Biochemist: A tryptophan sits on a strand at this site on ribonuclease H from Chloroflexota. Here are that target and a 63-residue minibinder.

Target: MPRLYLRASCKGNPGPGGWGVVLEEGDDTEQASGSEPQTTNNRMEITAAIEGLLLLPPGSEVQIFTTSDYVYQGITQWIRNWRKRNWMKKGGEKPVANADLWQALDKLADNYTIRWINAKGRDLTGLEEAGKLAANAIQVV

Starting binder: MRFKIIFIFDSKYSDDGNYPKLYKVTLKENPGSGKLTKEELEEIKKRIKERIERRVKFYKKLR

A model of the two together, with the target as the first chain:
Amino acid sequence: MPRLYLRASCKGNPGPGGWGVVLEEGDDTEQASGSEPQTTNNRMEITAAIEGLLLLPPGSEVQIFTTSDYVYQGITQWIRNWRKRNWMKKGGEKPVANADLWQALDKLADNYTIRWINAKGRDLTGLEEAGKLAANAIQVV
Amino acid sequence: MRFKIIFIFDSKYSDDGNYPKLYKVTLKENPGSGKLTKEELEEIKKRIKERIERRVKFYKKLR
């Protein structure tokens, strides 16, 4: 089963941000990174998930490691109610935070079979590499 | 397989401004592995193209 490692970094909130992903499949690796000049850590965490999945063909099975409680709780817990409420907060007055990215991730994720893992605090090489990619993306661009 | 594909995206360049544009793709052979064959190289090029095209199609659909 392919393993996808997600990390994000942001200097300030808002501020310059970066994301990094590492995809391992057998002996092969694919890596991706990118940056945004004005963003938040939470937005970069969701972006990492989207960009990581885009490395895989639709229909793939994948195990996804995130260090983000925000992404993990969103995709495993909150997303069901967000769908029911048409991506609006309780009371219906405002969209949920980062609704644009969450809707994108939700639509994309439907094409995959995903095992989400909250790996916060775990010492995994793929997460270390993804973290370096995220941080370096900010400094290079 | 005996390689690493690296995609770097840059927020500076998007024709429509909606998503980071691909800046660079690098293919590196893993240390200590054998040389990639012509067939393996053509397969890798196809995978790279498919990944780039999939990403562009996805972001354009979000508009």

What surrounds the tryptophan?

Structural biologist: Near the target's W19 are a strand running from D28 to E36 and helices carrying E51, L54, L55 and A104. The binder lays its first strand along the target's strand and its helix against those helices. Every structure and outcome here is computed, with no affinity measured.

Biochemist: Taking that binder as the running best, what do I6->V and R55->F do?

Structural biologist: Computed binding goes down. Binder strand position 6 only grazes target Q31 either way. On the binder's helix, R55 forms a salt bridge with target E51 and rests against L54, whereas phenylalanine hardly reaches either. The lost charge pairing is the likelier cause.

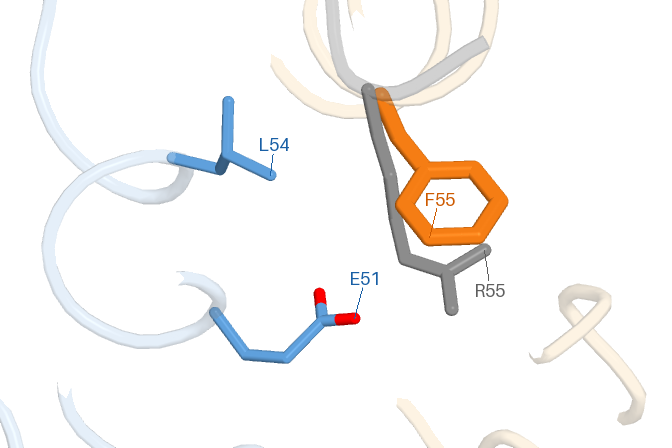
Binder R55->F near target E51 and L54, with the old side chain gray, the new one orange and target residues blue. In every panel, a dashed line is a polar contact in that particular model; the text follows the consensus of the predictions, so the two can differ.

Biochemist: What about I8->V with Y59->R?

Structural biologist: Predicted binding is weaker. Binder strand position 8 stays marginal, brushing target S33. The helix residue Y59 lies against target E51 and hydrogen bonds to it. Arginine offers a salt bridge instead, which may not make up for the ring.

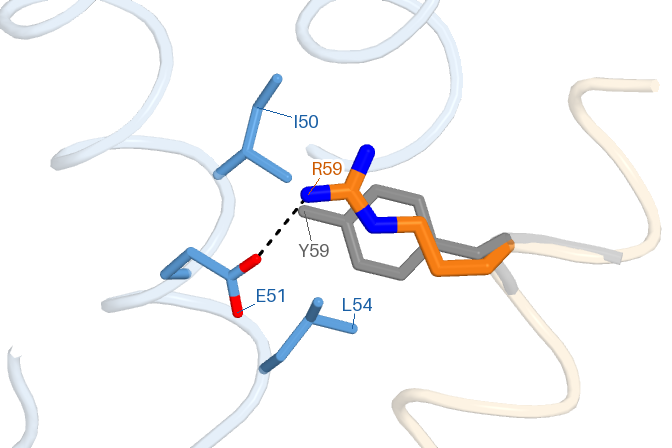
Binder Y59->R with target I50, E51 and L54.

Biochemist: And M1->N, I5->Y and F7->N?

Structural biologist: They are predicted to impair binding. Binder I5 and F7 normally pair with the target backbone at T29, Q31 and S33, while M1 touches D28. The pose shifts and all three positions lose steady contact, and binder F9 leaves target W19. Side chains can apparently decide whether backbones pair.

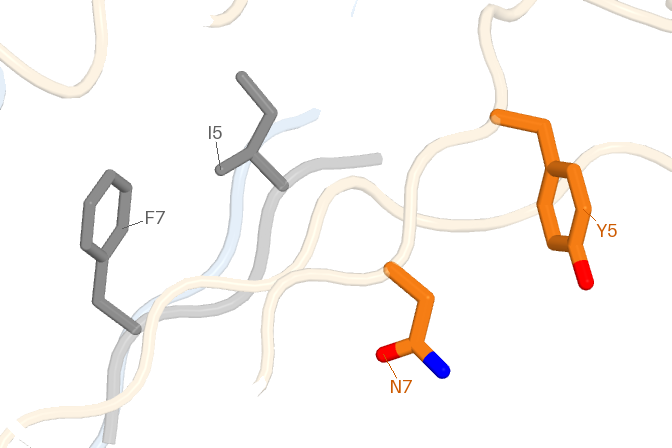
Binder F7->N and I5->Y, with the old binder laid onto the new pose.

Biochemist: How about K4->Q, I6->Y and F7->N?

Structural biologist: This variant is predicted to bind worse. On the binder's strand, Y6 gains contact with target Q31, but Q4 loosens from T29, and N7 loses L55 and the backbone bond to S33. The pose moves again. A small polar amide is probably a poor substitute for a ring against leucine.

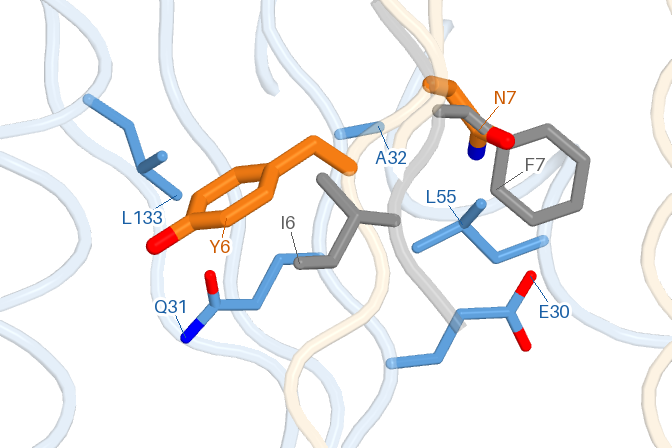
Binder F7->N and I6->Y with target E30, Q31, A32, L55 and L133.

Biochemist: What happens with I5->W, F58->L and Y59->G?

Structural biologist: Computed binding drops sharply, and the binder cannot be placed reliably. In the running best, F58 sits among target I50, L54, A104 and L108. Shrinking it, adding bulk to the strand and putting flexible glycine in the helix could each contribute.

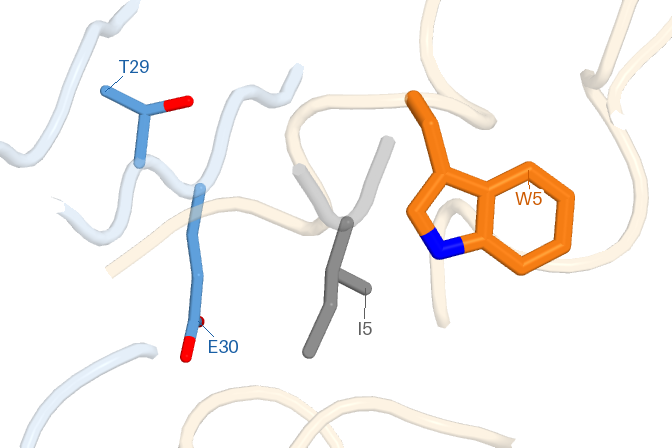
Binder I5->W laid onto the earlier design's pose, with target T29 and E30.

Biochemist: And R2->K, F58->L and Y59->A?

Structural biologist: The combination is expected to reduce affinity. Binder L58 reaches only L54 of the target's hydrophobic patch, A59 loses target E51, and loop residue K2 lacks the old backbone bond to target D28. The smaller helix side chains seem to leave this surface underfilled.

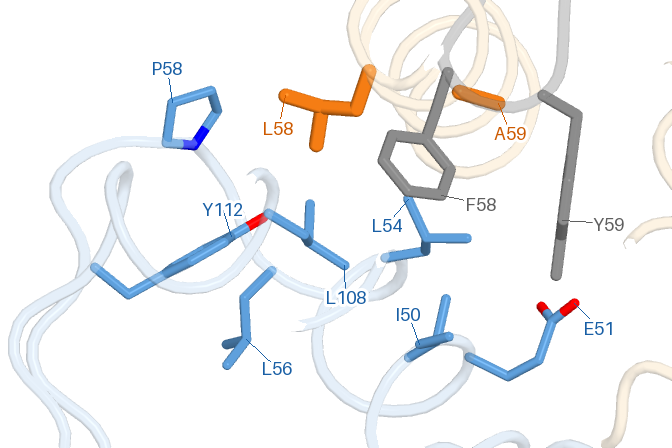
Binder F58->L and Y59->A with target I50, E51, L54, L56, P58, L108 and Y112.

Biochemist: What comes of I5->N, R51->Y and Y59->R?

Structural biologist: Predicted binding weakens, and the pose shifts. Binder R51, on the helix, bridges to target E30 and hydrogen bonds to the backbone of L55. Tyrosine touches target L54 and L55 but loses those polar links. Binder N5 gives up its strand pairing and R59 finds no steady partner, so the blame cannot be narrowed.

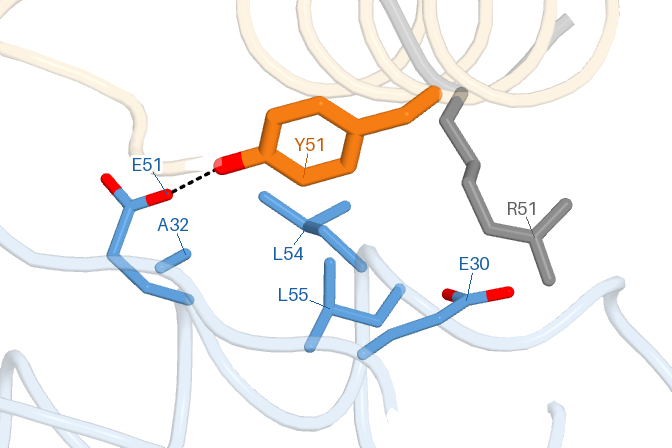
Binder R51->Y with target E30, A32, E51, L54 and L55.

Biochemist: Take M1->Y, F7->W and R55->D.

Structural biologist: Computed binding falls. Binder W7 keeps the ring's contacts and adds a hydrogen bond to target E30, although binder R51 loses its salt bridge there. Binder Y1 moves from target D28 to T29. The clearest liability is binder D55, which puts negative charge beside target E51.

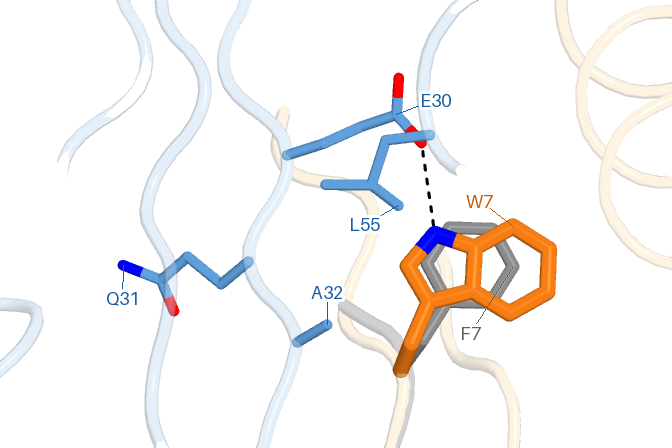
Binder F7->W with target E30, Q31, A32 and L55.

Biochemist: What of F9->R, R51->K and Y59->V?

Structural biologist: Together they are predicted to impair binding. Binder R9 trades contact with target W19 for a salt bridge to E36, and V59 loses target E51. Binder K51 preserves arginine's links to target E30 and L55, so the missing aromatic rings are the stronger suspects.

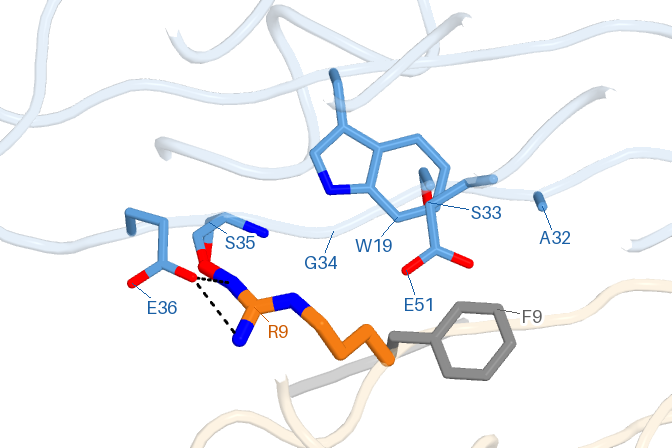
Binder F9->R with target W19, A32, S33, G34, S35, E36 and E51.

Biochemist: And M1->L with I6->V?

Structural biologist: Predicted binding is essentially unchanged, so the running best stays. Binder L1 lies against target D27 and D28 without the former backbone bond, and V6 rests on target Q31. Tolerance of valine here points toward R55->F as the trouble in their earlier pairing.

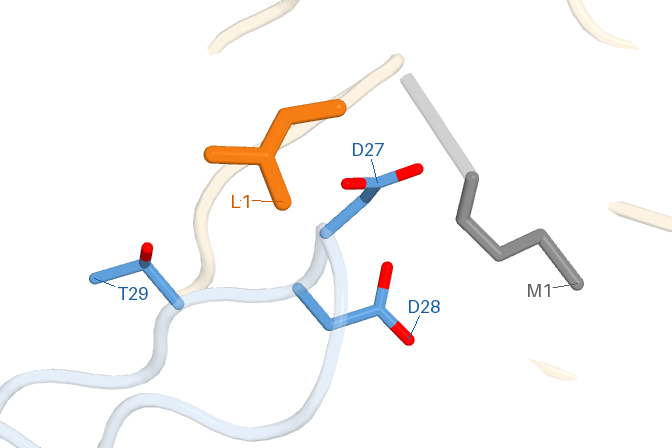
Binder M1->L near target D27, D28 and T29, with the old binder laid onto the new pose.

Biochemist: How do F58->H and Y59->H fare?

Structural biologist: They are expected to reduce affinity greatly, and no dependable pose emerges. Histidine is aromatic but smaller than either original and far more polar than phenylalanine. It plausibly suits the target's patch around L54 and L108 poorly, and may miss tyrosine's bond to target E51.

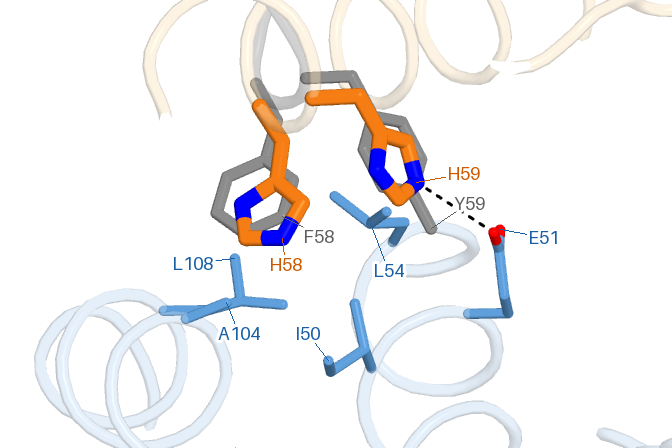
Binder F58->H and Y59->H with target I50, E51, L54, A104 and L108.

Biochemist: What about I5->L, F7->K and F9->L?

Structural biologist: The variant is predicted to bind worse. All three strand positions disengage, and in the shifted pose binder Y23 meets target W19 while binder K24 pairs with S33. Replacing both rings and the strand-favoring isoleucine probably undermines the original pairing.

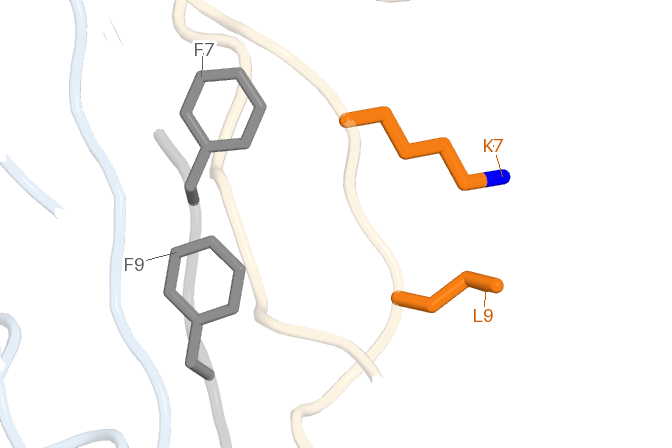
Binder F7->K and F9->L, with the old binder laid onto the new pose.

Biochemist: And M1->Y with R55->L?

Structural biologist: Computed binding goes down. Binder Y1 only skims target D27 and T29. Binder L55 keeps contact with target L54 but cannot form a salt bridge to E51. New hydrogen bonds appear along the strand, yet apparently do not compensate.

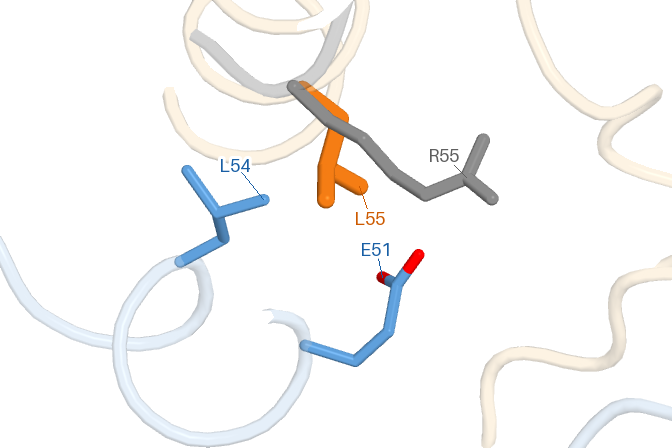
Binder R55->L with target E51 and L54.

Biochemist: What do F9->S, K12->N and F58->Y give?

Structural biologist: Weaker predicted binding. Binder S9 keeps its backbone bond to target S33 but loses W19, and loop residue N12 just brushes target V141. Binder Y58 stays in the hydrophobic patch and hydrogen bonds to the backbone of target A104. Losing W19 may matter most, though tyrosine is not cleared.

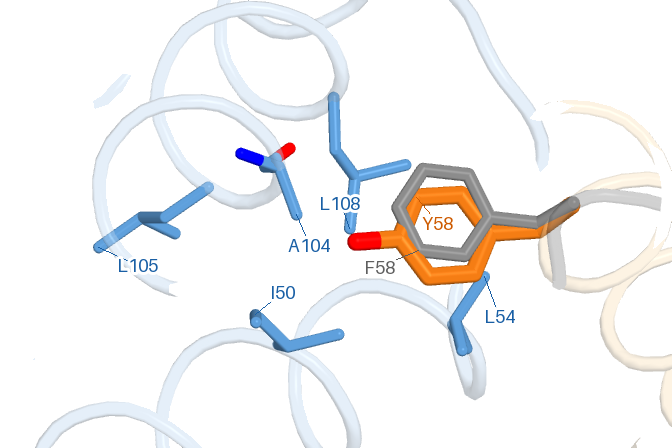
Binder F58->Y with target I50, L54, A104, L105 and L108.

Biochemist: How about F9->M, R54->K and R55->K?

Structural biologist: They are expected to reduce affinity. Binder M9 still touches target W19, K54 keeps arginine's bonds to the backbone of target L54 and L56, and K55 still bridges to target E51. Contact with target P58 and binder I5's bond to T29 disappear, but others form, so the contacts do not clearly explain this.

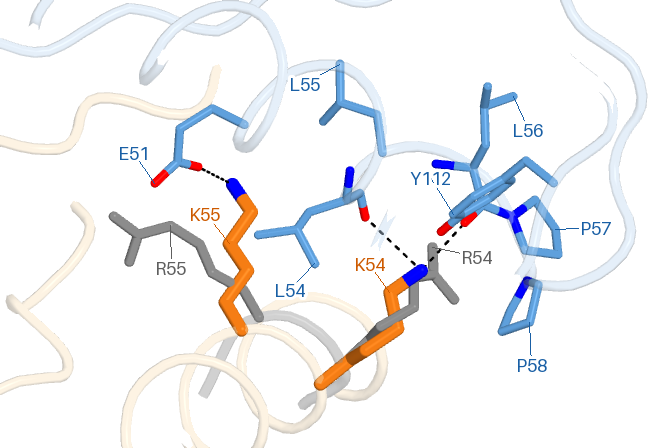
Binder R54->K and R55->K with target E51, L54, L55, L56, P57, P58 and Y112.

Biochemist: And S11->P with R63->Q?

Structural biologist: Computed binding goes up, making this the running best. In the loop after the binder's strand, S11 only grazes target S35, E36 and P37, whereas proline settles against S35. Its rigidity may also steady the loop. Binder position 63 has no lasting contact either way, though its mutation could still contribute.

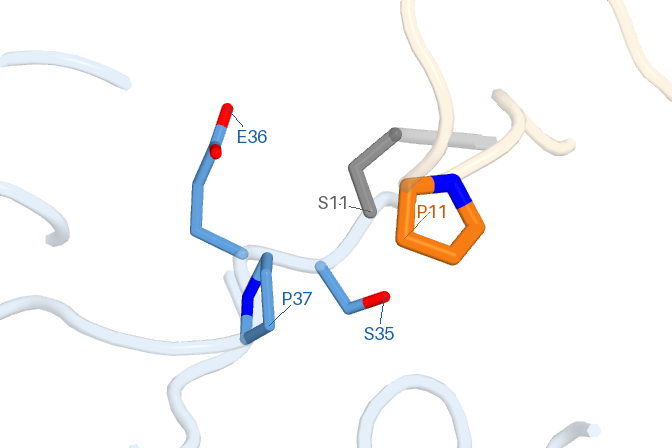
Binder S11->P with target S35, E36 and P37.

Biochemist: On that background, what do F7->Y, G34->P and R51->K do?

Structural biologist: They are predicted to improve binding, and all three join the running best. Binder Y7 keeps the strand pairing and contact with target A32 and L55, while adding a hydrogen bond to E30. Binder R51 only leans on target L54 and L55 in this background, and lysine restores the E30 salt bridge and L55 backbone bond. Binder loop position 34 stays off the target. Better engagement of E30 is a plausible reason, though no mutation is isolated.

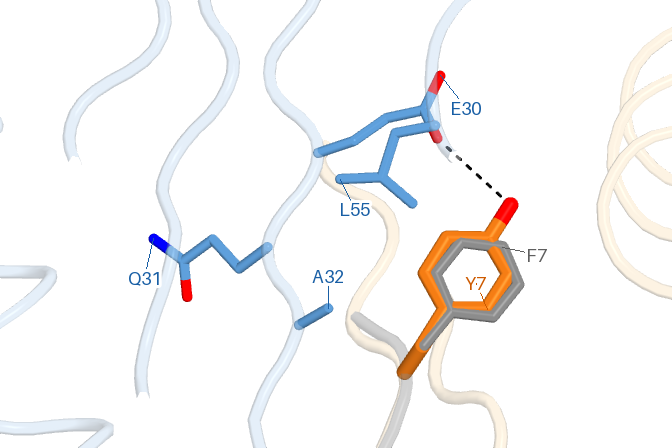
Binder F7->Y with target E30, Q31, A32 and L55.

Biochemist: What about I5->Y, P11->H and L62->E?

Structural biologist: Predicted binding is much weaker. Binder Y5 loses the backbone bond to target T29, and H11 shifts from target S35 toward E36. On the binder's helix, E62 still meets target A104, but puts charge where leucine offers a nonpolar surface. These modest contact changes do not fully explain so large a fall.

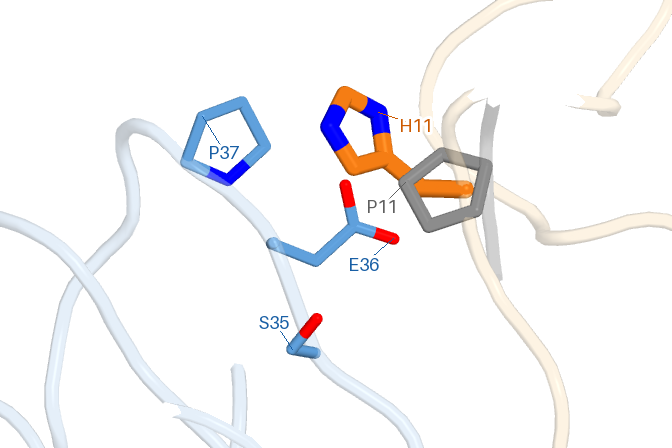
Binder P11->H with target S35, E36 and P37.

Biochemist: And S33->K with K61->S?

Structural biologist: Computed binding holds about level, so neither mutation is kept. Binder loop position 33 remains out of contact. On the helix, S61 gains hydrogen bonding to target K107 that lysine lacks, while binder F58 loses target I50. The gain and loss may offset each other.

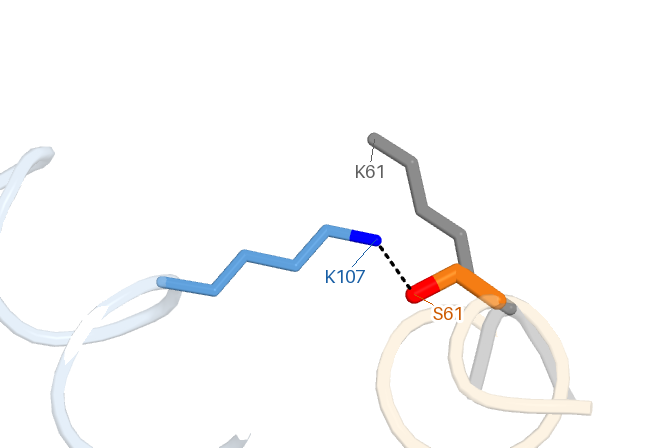
Binder K61->S with target K107.

Biochemist: Which design is best overall?

Structural biologist: The one carrying F7->Y, S11->P, G34->P, R51->K and R63->Q. It is predicted to bind far better than the starting binder, with a confidently modelled interface.

Its sequence: MRFKIIYIFDPKYSDDGNYPKLYKVTLKENPGSPKLTKEELEEIKKRIKEKIERRVKFYKKLQ

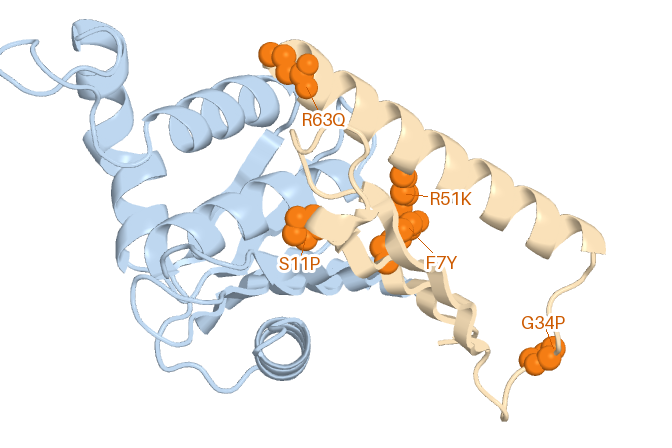
The final complex, with the target pale blue, the binder pale orange and side chains that differ from the start as orange spheres.

Biochemist: So what does this target want from a binder?

Structural biologist: The predictions favor a strand paired with target T29, Q31 and S33. That binder strand does best with isoleucine at 5, tyrosine at 7 to cover target L55 and reach E30, and phenylalanine at 9 against target W19, followed by proline at 11.

On the binder's helix, they favor K51 and R55 opposite target E30 and E51, R54 bonding to the target backbone, and Y59 against target E51. Binder F58 and L62 supply nonpolar surface for the target's patch around A104.

Most mutations come in groups, so individual preferences are inferences. Still, the predictions argue against bulky rings at binder position 5, small polar or charged residues at 7 and 9, neutral or acidic ones at 55, and smaller side chains at 58 and 59.